Researcher: The target is an MPN domain-containing protein from Alphaproteobacteria.

Target sequence: MEIGTARDAERLLAPCFAGAEAEKLAILHLDGDRRAIAVDERPSCDLPLRAIVRAALEREAAGLIVAHNHPSGDPTPSPEDIEATRALAEVAARLGIQLHDHLIFAGGECTSFRALGLL

Starting minibinder: DPYVDKVFAKILKELGEDEAIKLYRIWRRNLDLVRKLRDRMIEEFEKAGIKDKDKFENALDEFLKNPNSPEAFLKFIRIMIEALEEYLEAARRQ

The two are predicted to dock like this:
Amino acid sequence: MEIGTARDAERLLAPCFAGAEAEKLAILHLDGDRRAIAVDERPSCDLPLRAIVRAALEREAAGLIVAHNHPSGDPTPSPEDIEATRALAEVAARLGIQLHDHLIFAGGECTSFRALGLL
Amino acid sequence: DPYVDKVFAKILKELGEDEAIKLYRIWRRNLDLVRKLRDRMIEEFEKAGIKDKDKFENALDEFLKNPNSPEAFLKFIRIMIEALEEYLEAARRQ
């Protein structure tokens, strides 16, 4: 499946967070043509930069979209979310992997870092 | 950013042979990215006074001229790791 827009990514990733009562992380791996390779899910809300990037290398991903949820219903990125996303984007870029977006699922809404100018 | 630099260096240092081949393929397909990384790292190494900056620059240039040579890539990676470790040690001393 080709991921051309944030809405495409939203549709593919939303099921990962259905019924979730705790924060969790999903990572969508993309090839050079923005086709979905794999989705990894993790029970933690932190961004484990090394683990994400090493998984991307293993899958030969050219791109990533990361997503997590806020069970509170507040889609607002935290300062920690912003800093971790910037760091992930920079490490990935050094390895030739583009972080395309970070999505937050909260209260039935999906918020895009790229749309907010944070990425 | 020292945190980003540490994570990057750790990833490179811990690469297995299969992972290194995958990184080689990624960089072989996107040489403009590698050139941008080169310029940024040389600038940072120069500011930190890294003694082996010329060695790093030469190894990267050899890979860019011979992108079908996994040997040139592996040599470059080893030299990059050494330079990153020196850079991070210099930053720690401040």

Modeller: All structures and outcomes here come from computation, not from experiment.

Researcher: F8, in the binder's first helix, rests against the target's R94 and L95. What happens to binding in the F8E variant?

Modeller: It likely drops sharply. E8 finds no lasting partner and the binder shifts, pulling its Y3 and V4 off the target's A87. A carboxylate is probably a poor substitute for a ring against leucine and the hydrocarbon stem of arginine.

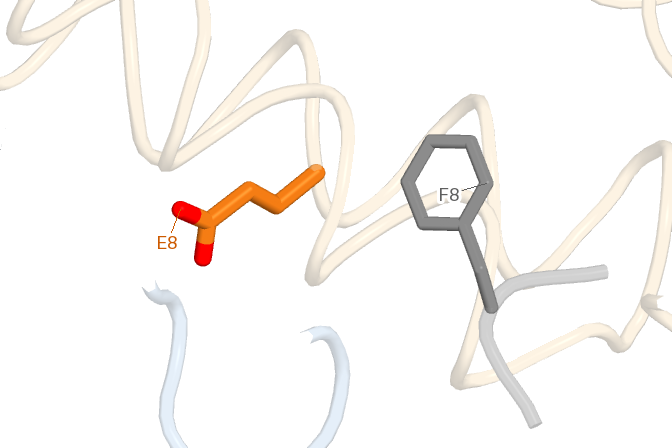
F8E, with the old binder laid onto the new pose and no target residue near enough to draw; close-ups show old side chains in gray, new ones in orange and target residues in blue. Here and below, any dashes link polar atoms that lie close in one sampled model; the discussion ignores those that don't recur across predictions.

Researcher: The binder's D1, in the opening loop, forms a salt bridge with the target's R86 but lies near its acidic E83. Is D1Y likely to strengthen binding?

Modeller: No, it is probably neutral. Y1 leans on the target's E90 instead. Losing both an attraction and a repulsion may roughly cancel out. The starting sequence remains the best design so far.

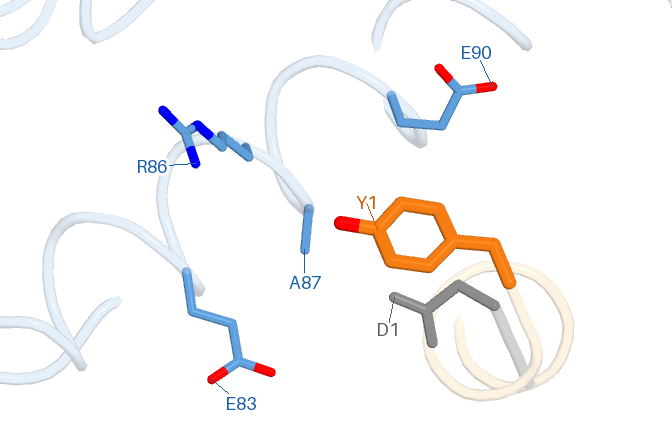
D1Y with target residues E83, R86, A87 and E90.

Researcher: In the binder's second helix, D18 has no regular partner, while K22 touches the target's E58 and E60, making a salt bridge and a backbone hydrogen bond with E58. Is D18K/K22A a neutral change as far as binding goes?

Modeller: No, it is predicted to help, and becomes the best design so far. K18 now meets the target's E58 and A22 its L57. The binder's E19 also reaches L57, and its R40 pairs with the target's E90. Replacing an acid with a base near E58 may help, as may nonpolar contact with L57, but neither edit can be credited alone.

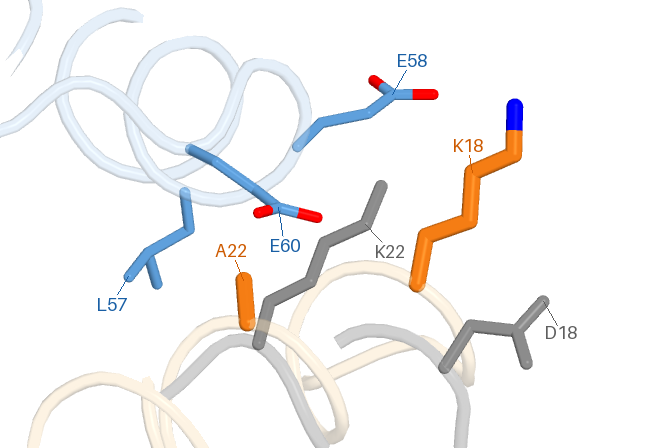
D18K/K22A with target residues L57, E58 and E60.

Researcher: The binder's E19 pairs with the target's R54 and lies against L57, near E58. Its A22 also touches L57. What happens to binding in the E19V/A22S variant?

Modeller: It likely falls steeply, and no reliable binding arrangement emerges. Valine cannot form the salt bridge and serine is more polar beside L57, so either could be responsible.

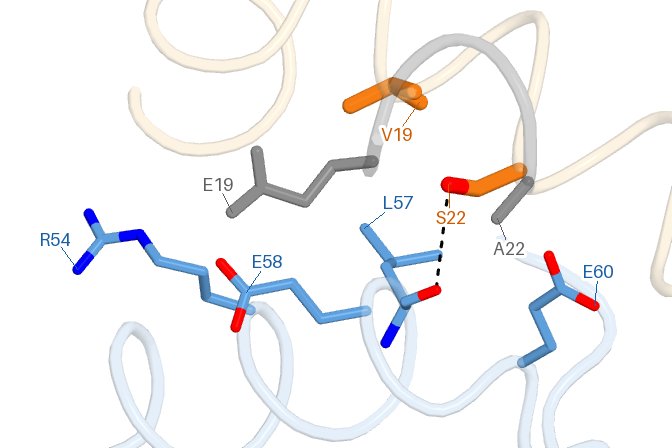
E19V/A22S with target residues R54, L57, E58 and E60.

Researcher: The binder's F8 still sits against the target's R94 and L95. Is F8W likely to strengthen binding?

Modeller: No, it probably weakens it. W8 keeps both neighbours, but the binder's E14 loses its salt bridge with the target's R54. The larger ring may nudge the first helix out of position.

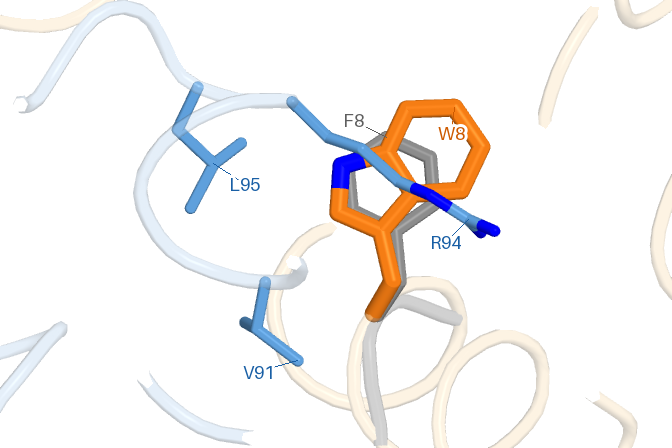
F8W with target residues V91, R94 and L95.

Researcher: In the binder's first helix, I11 nestles against the target's R50 and V53. E14 pairs with R50 and R54, and its backbone hydrogen-bonds to R54. Is I11K/E14D neutral for binding?

Modeller: No, it is predicted to be very damaging, leaving the binder's placement uncertain. Lysine would bring positive charge to a nonpolar spot beside R50, and the shorter aspartate may not reach the arginines. Their effects cannot be separated here.

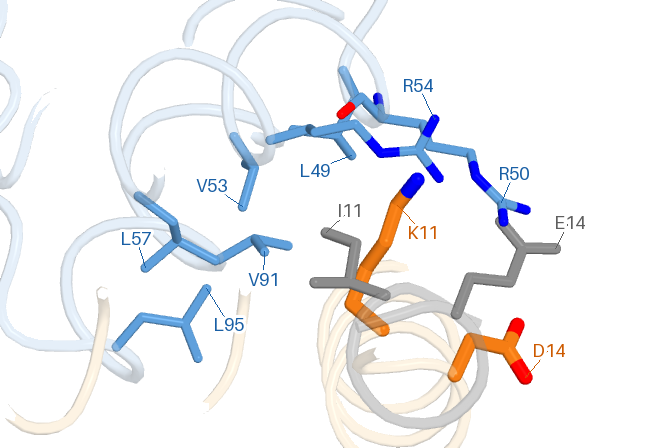
I11K/E14D with nearby target residues, including R50, V53 and R54.

Researcher: F8A removes the binder's ring from the target's R94 and L95. What happens to binding?

Modeller: It likely goes down a long way. A8 touches only R94. The binder's L12 takes up contact with L95, but its Y3 leaves the target's A87 and its E14 lets go of R54. Alanine seems too small to fill the space and keep the helix seated.

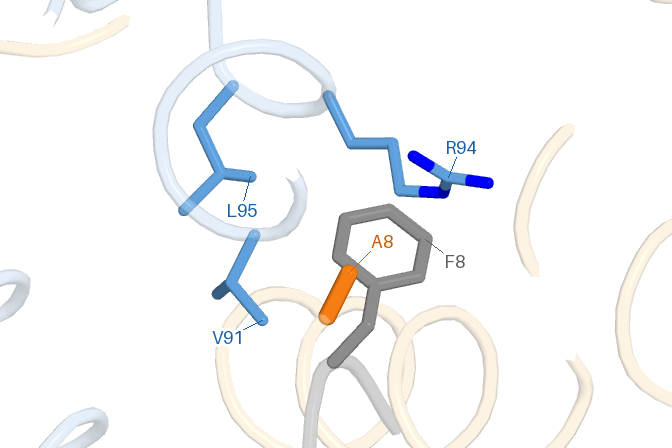
F8A with target residues V91, R94 and L95.

Researcher: In the binder's second helix, K18 touches the target's E58, and L23 lies against its L57 and L95. Is K18V/L23K likely to strengthen binding?

Modeller: No, it probably weakens it greatly, and the complex cannot be modelled with confidence. Burying lysine between leucines would be costly, though losing the positive charge near E58 could also contribute.

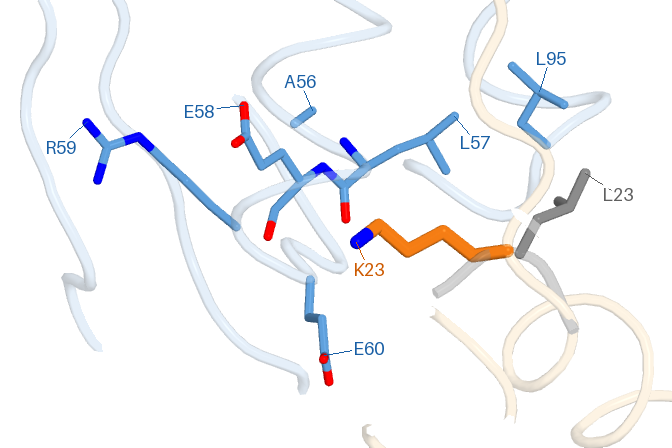
L23K, with the variant laid onto the earlier design's pose, near target residues including L57, E58 and L95.

Researcher: R25, in the same binder helix, makes a salt bridge with E60 in a target loop. Is R25N a neutral change?

Modeller: Yes, it is predicted to be neutral. N25 has no lasting contact, which suggests the bridge adds little, as is common for charge pairs exposed to water. The best design so far is still D18K/K22A.

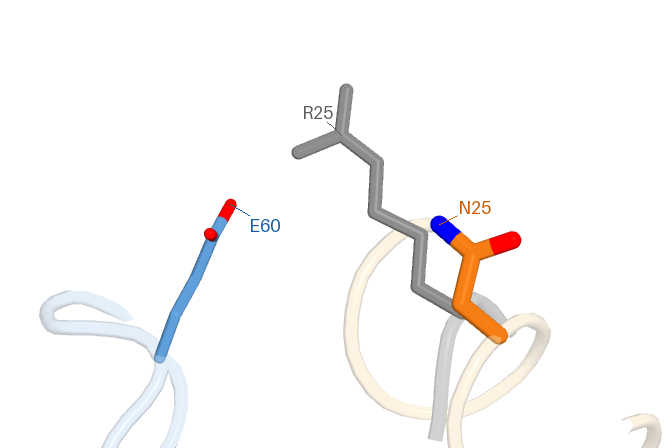
R25N with the target's E60.

Researcher: V4, early in the binder's first helix, fits against the target's A87, E90 and V91. What happens to binding in the V4M variant?

Modeller: It likely declines sharply. M4 keeps A87 and E90 but misses V91. The binder's Y3 also leaves the target's L49 and A87, and its D1 parts from R86. The longer side chain may lever this end of the helix away.

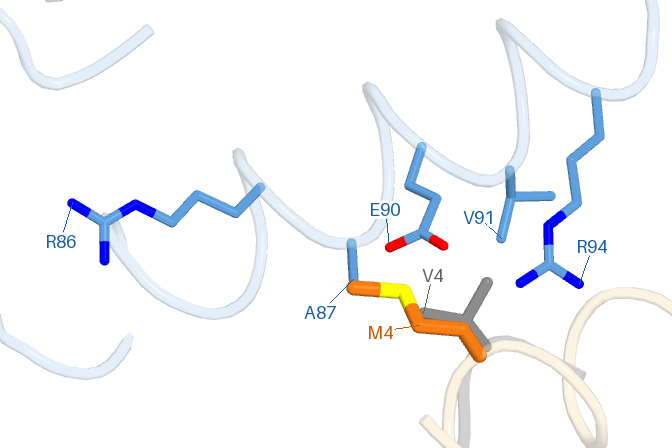
V4M with nearby target residues, including A87, E90 and V91.

Researcher: F8D puts aspartate where the binder's ring meets the target's R94 and L95. Is it likely to strengthen binding?

Modeller: No, it is expected to weaken it severely, with no dependable placement for the binder. As with glutamate, a nearby arginine apparently cannot make up for the lost nonpolar surface.

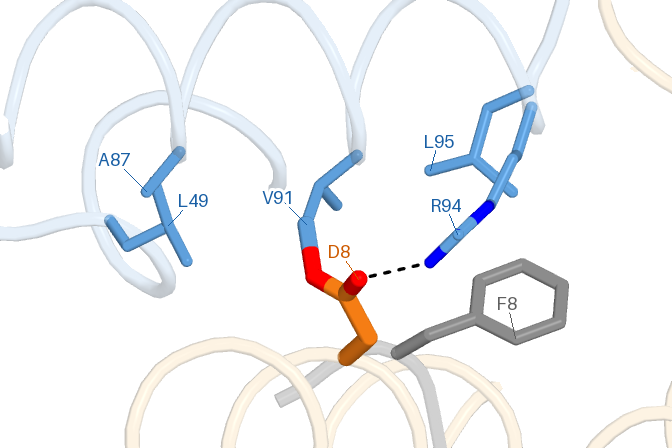
F8D with nearby target residues, including V91, R94 and L95.

Researcher: The binder's A22 touches only the target's L57. Is A22Y neutral as far as binding goes?

Modeller: No, it is predicted to be beneficial, and it joins D18K in the best design so far. Y22 keeps L57, extends over the target's E60 and A61, and hydrogen-bonds to their backbone. The binder's L33 also gains contact with the target's R94. Tyrosine probably suits this junction of helix and loop because it offers a ring for the leucine and a hydroxyl for the exposed backbone.

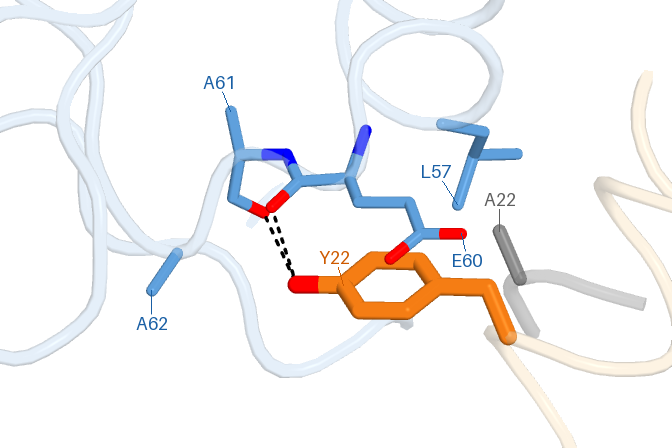
A22Y with target residues L57, E60, A61 and A62.

Researcher: The binder's E19 pairs with the target's R54 and touches L57 and E58, while its A20 has no regular partner. What happens to binding in the E19G/A20L variant?

Modeller: It likely goes down. Neither new residue holds a contact. The binder's L15 reaches the target's L57, but its E14 loses the backbone hydrogen bond to R54. The missing salt bridge and glycine's tendency to loosen helices are plausible causes, though A20L may share the blame.

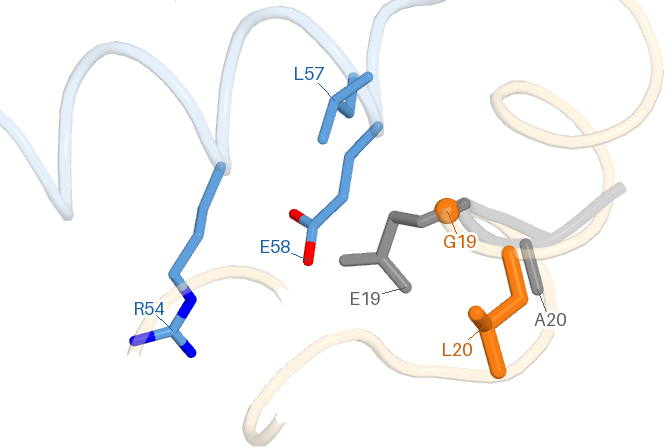
E19G/A20L with target residues R54, L57 and E58.

Researcher: D5, in the binder's first helix, forms a salt bridge with the target's R94. Is D5M likely to strengthen binding?

Modeller: No, it probably weakens it greatly. M5 lies along R94 without the charge pairing. The binder's W27 loses its hydrogen bond to R94's backbone, and its E14 and Y22 lose contacts too. Aspartate may hold this arginine in place for the surrounding binder residues.

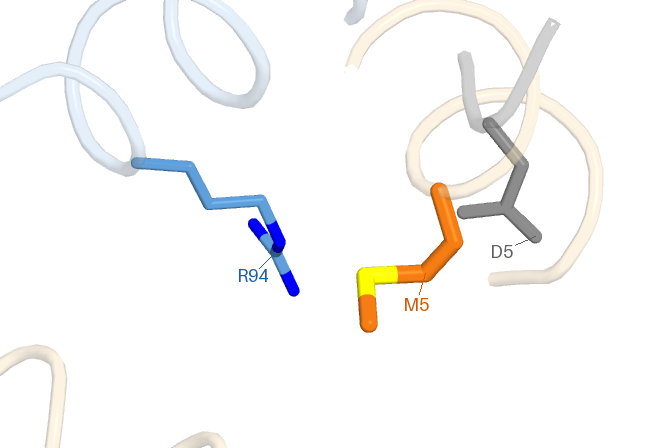
D5M with the target's R94.

Researcher: V4H replaces the binder's valine against the target's A87, E90 and V91. Is that a neutral change?

Modeller: No, it is predicted to be detrimental. H4 keeps those neighbours and adds a hydrogen bond to E90, but the binder's Y3 leaves the target's A87 and its V7 leaves V91. As with methionine, extra bulk seems to disturb the adjacent packing.

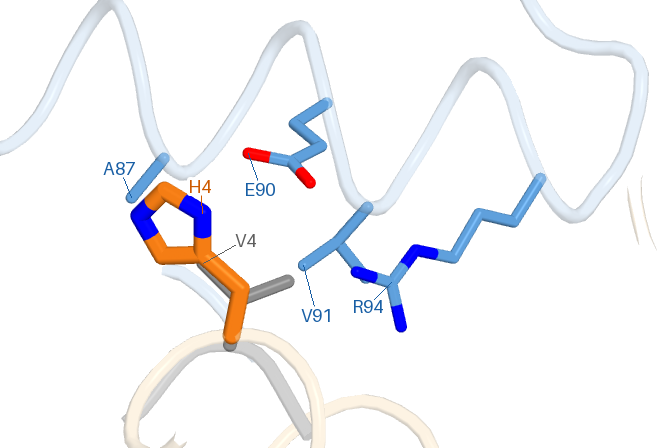
V4H with target residues A87, E90, V91 and R94.

Researcher: The binder's V4 still meets the target's A87, E90 and V91, and its Y22 covers L57, E60 and A61, with hydrogen bonds to the loop backbone. What happens to binding in the V4T/Y22H variant?

Modeller: It likely drops a great deal. T4 keeps valine's contacts and adds hydrogen bonds to the target's E90 and R94. H22 touches L57 and E60 but loses A61 and the backbone bonds. That loss may explain the result, but so might a polar hydroxyl beside V91.

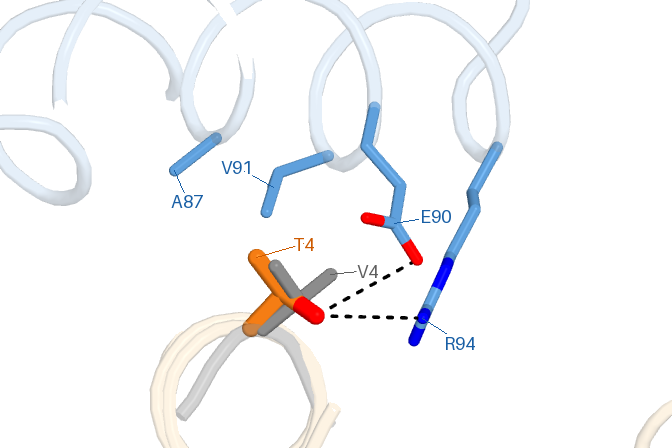
V4T with target residues A87, E90, V91 and R94.

Researcher: W27, in the binder's second helix, hydrogen-bonds to the backbone of the target's R94. Is W27Y likely to strengthen binding?

Modeller: Yes, likely, and it is carried into the best design so far. Y27 keeps the hydrogen bond, while the binder's Y22 no longer presses against the target's A61. The contacts do not explain the gain.

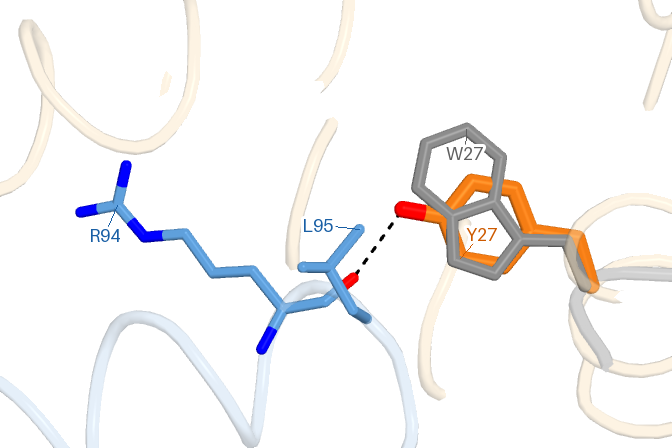
W27Y with target residues R94 and L95.

Researcher: In the binder's first helix, Y3 rests on the target's L49 and A87, and D5 pairs with its R94. Is Y3R/D5M neutral for binding?

Modeller: No, it is predicted to be highly detrimental. R3 only grazes the target's E83, and M5 only brushes R94. The binder's E14 also loses R54, and its L33 loses R94. D5M alone already brought a large predicted loss, so the share due to Y3R is unclear.

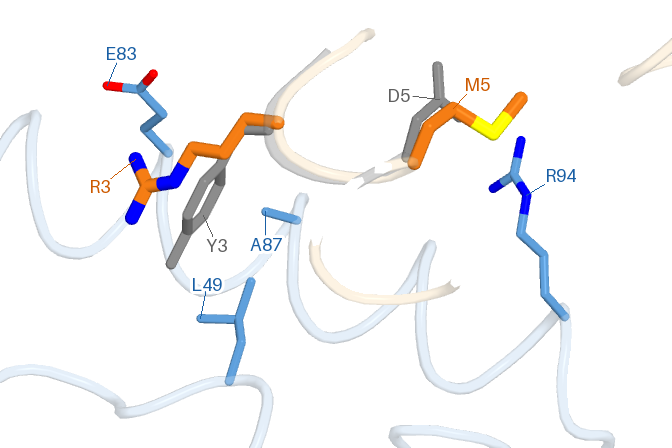
Y3R/D5M with target residues L49, E83, A87 and R94.

Researcher: Which design comes out best overall?

Modeller: The one carrying D18K/K22Y/W27Y relative to the start. It is predicted to bind far better than the starting design, and its interface is modelled with confidence.

Final sequence: DPYVDKVFAKILKELGEKEAIYLYRIYRRNLDLVRKLRDRMIEEFEKAGIKDKDKFENALDEFLKNPNSPEAFLKFIRIMIEALEEYLEAARRQ

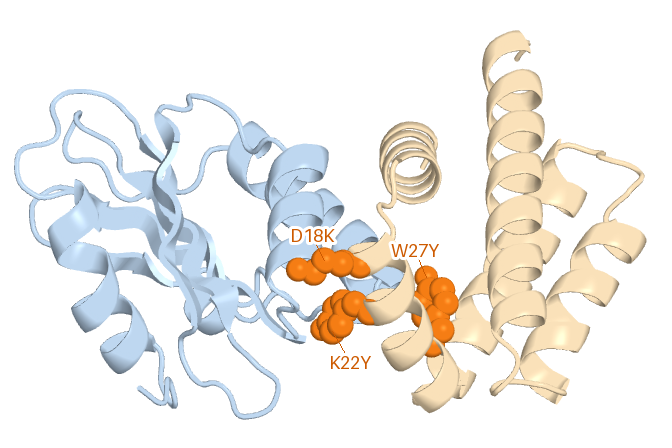
The whole final complex, with the target in pale blue, the binder in pale orange and side chains that differ from the start as orange spheres.

Researcher: What does this target want from a binder?

Modeller: The predictions favor close nonpolar packing on the target's helical surface around L49, V53, L57, A87, V91 and L95. On the binder, that means a compact valine at 4 and phenylalanine at 8, where smaller, larger and acidic replacements all fare worse. Y3, I11 and L23 extend this surface, though the evidence for them comes only from paired edits.

Around it, they favor acids facing the target's arginines, most clearly the binder's D5 against R94 and, less certainly, its E14 and E19 near R54. Tyrosine suits binder positions 22 and 27, where it hydrogen-bonds to the target's backbone at E60 and A61, and at R94, respectively. Lysine at 18 belongs to the best design, but its own contribution is unresolved. Binder positions 1 and 25 appear more tolerant.

The predictions argue against putting charge into the nonpolar centre, adding bulk at 4, removing the acid at 5, or accepting a new hydrogen bond at the cost of neighbouring packing.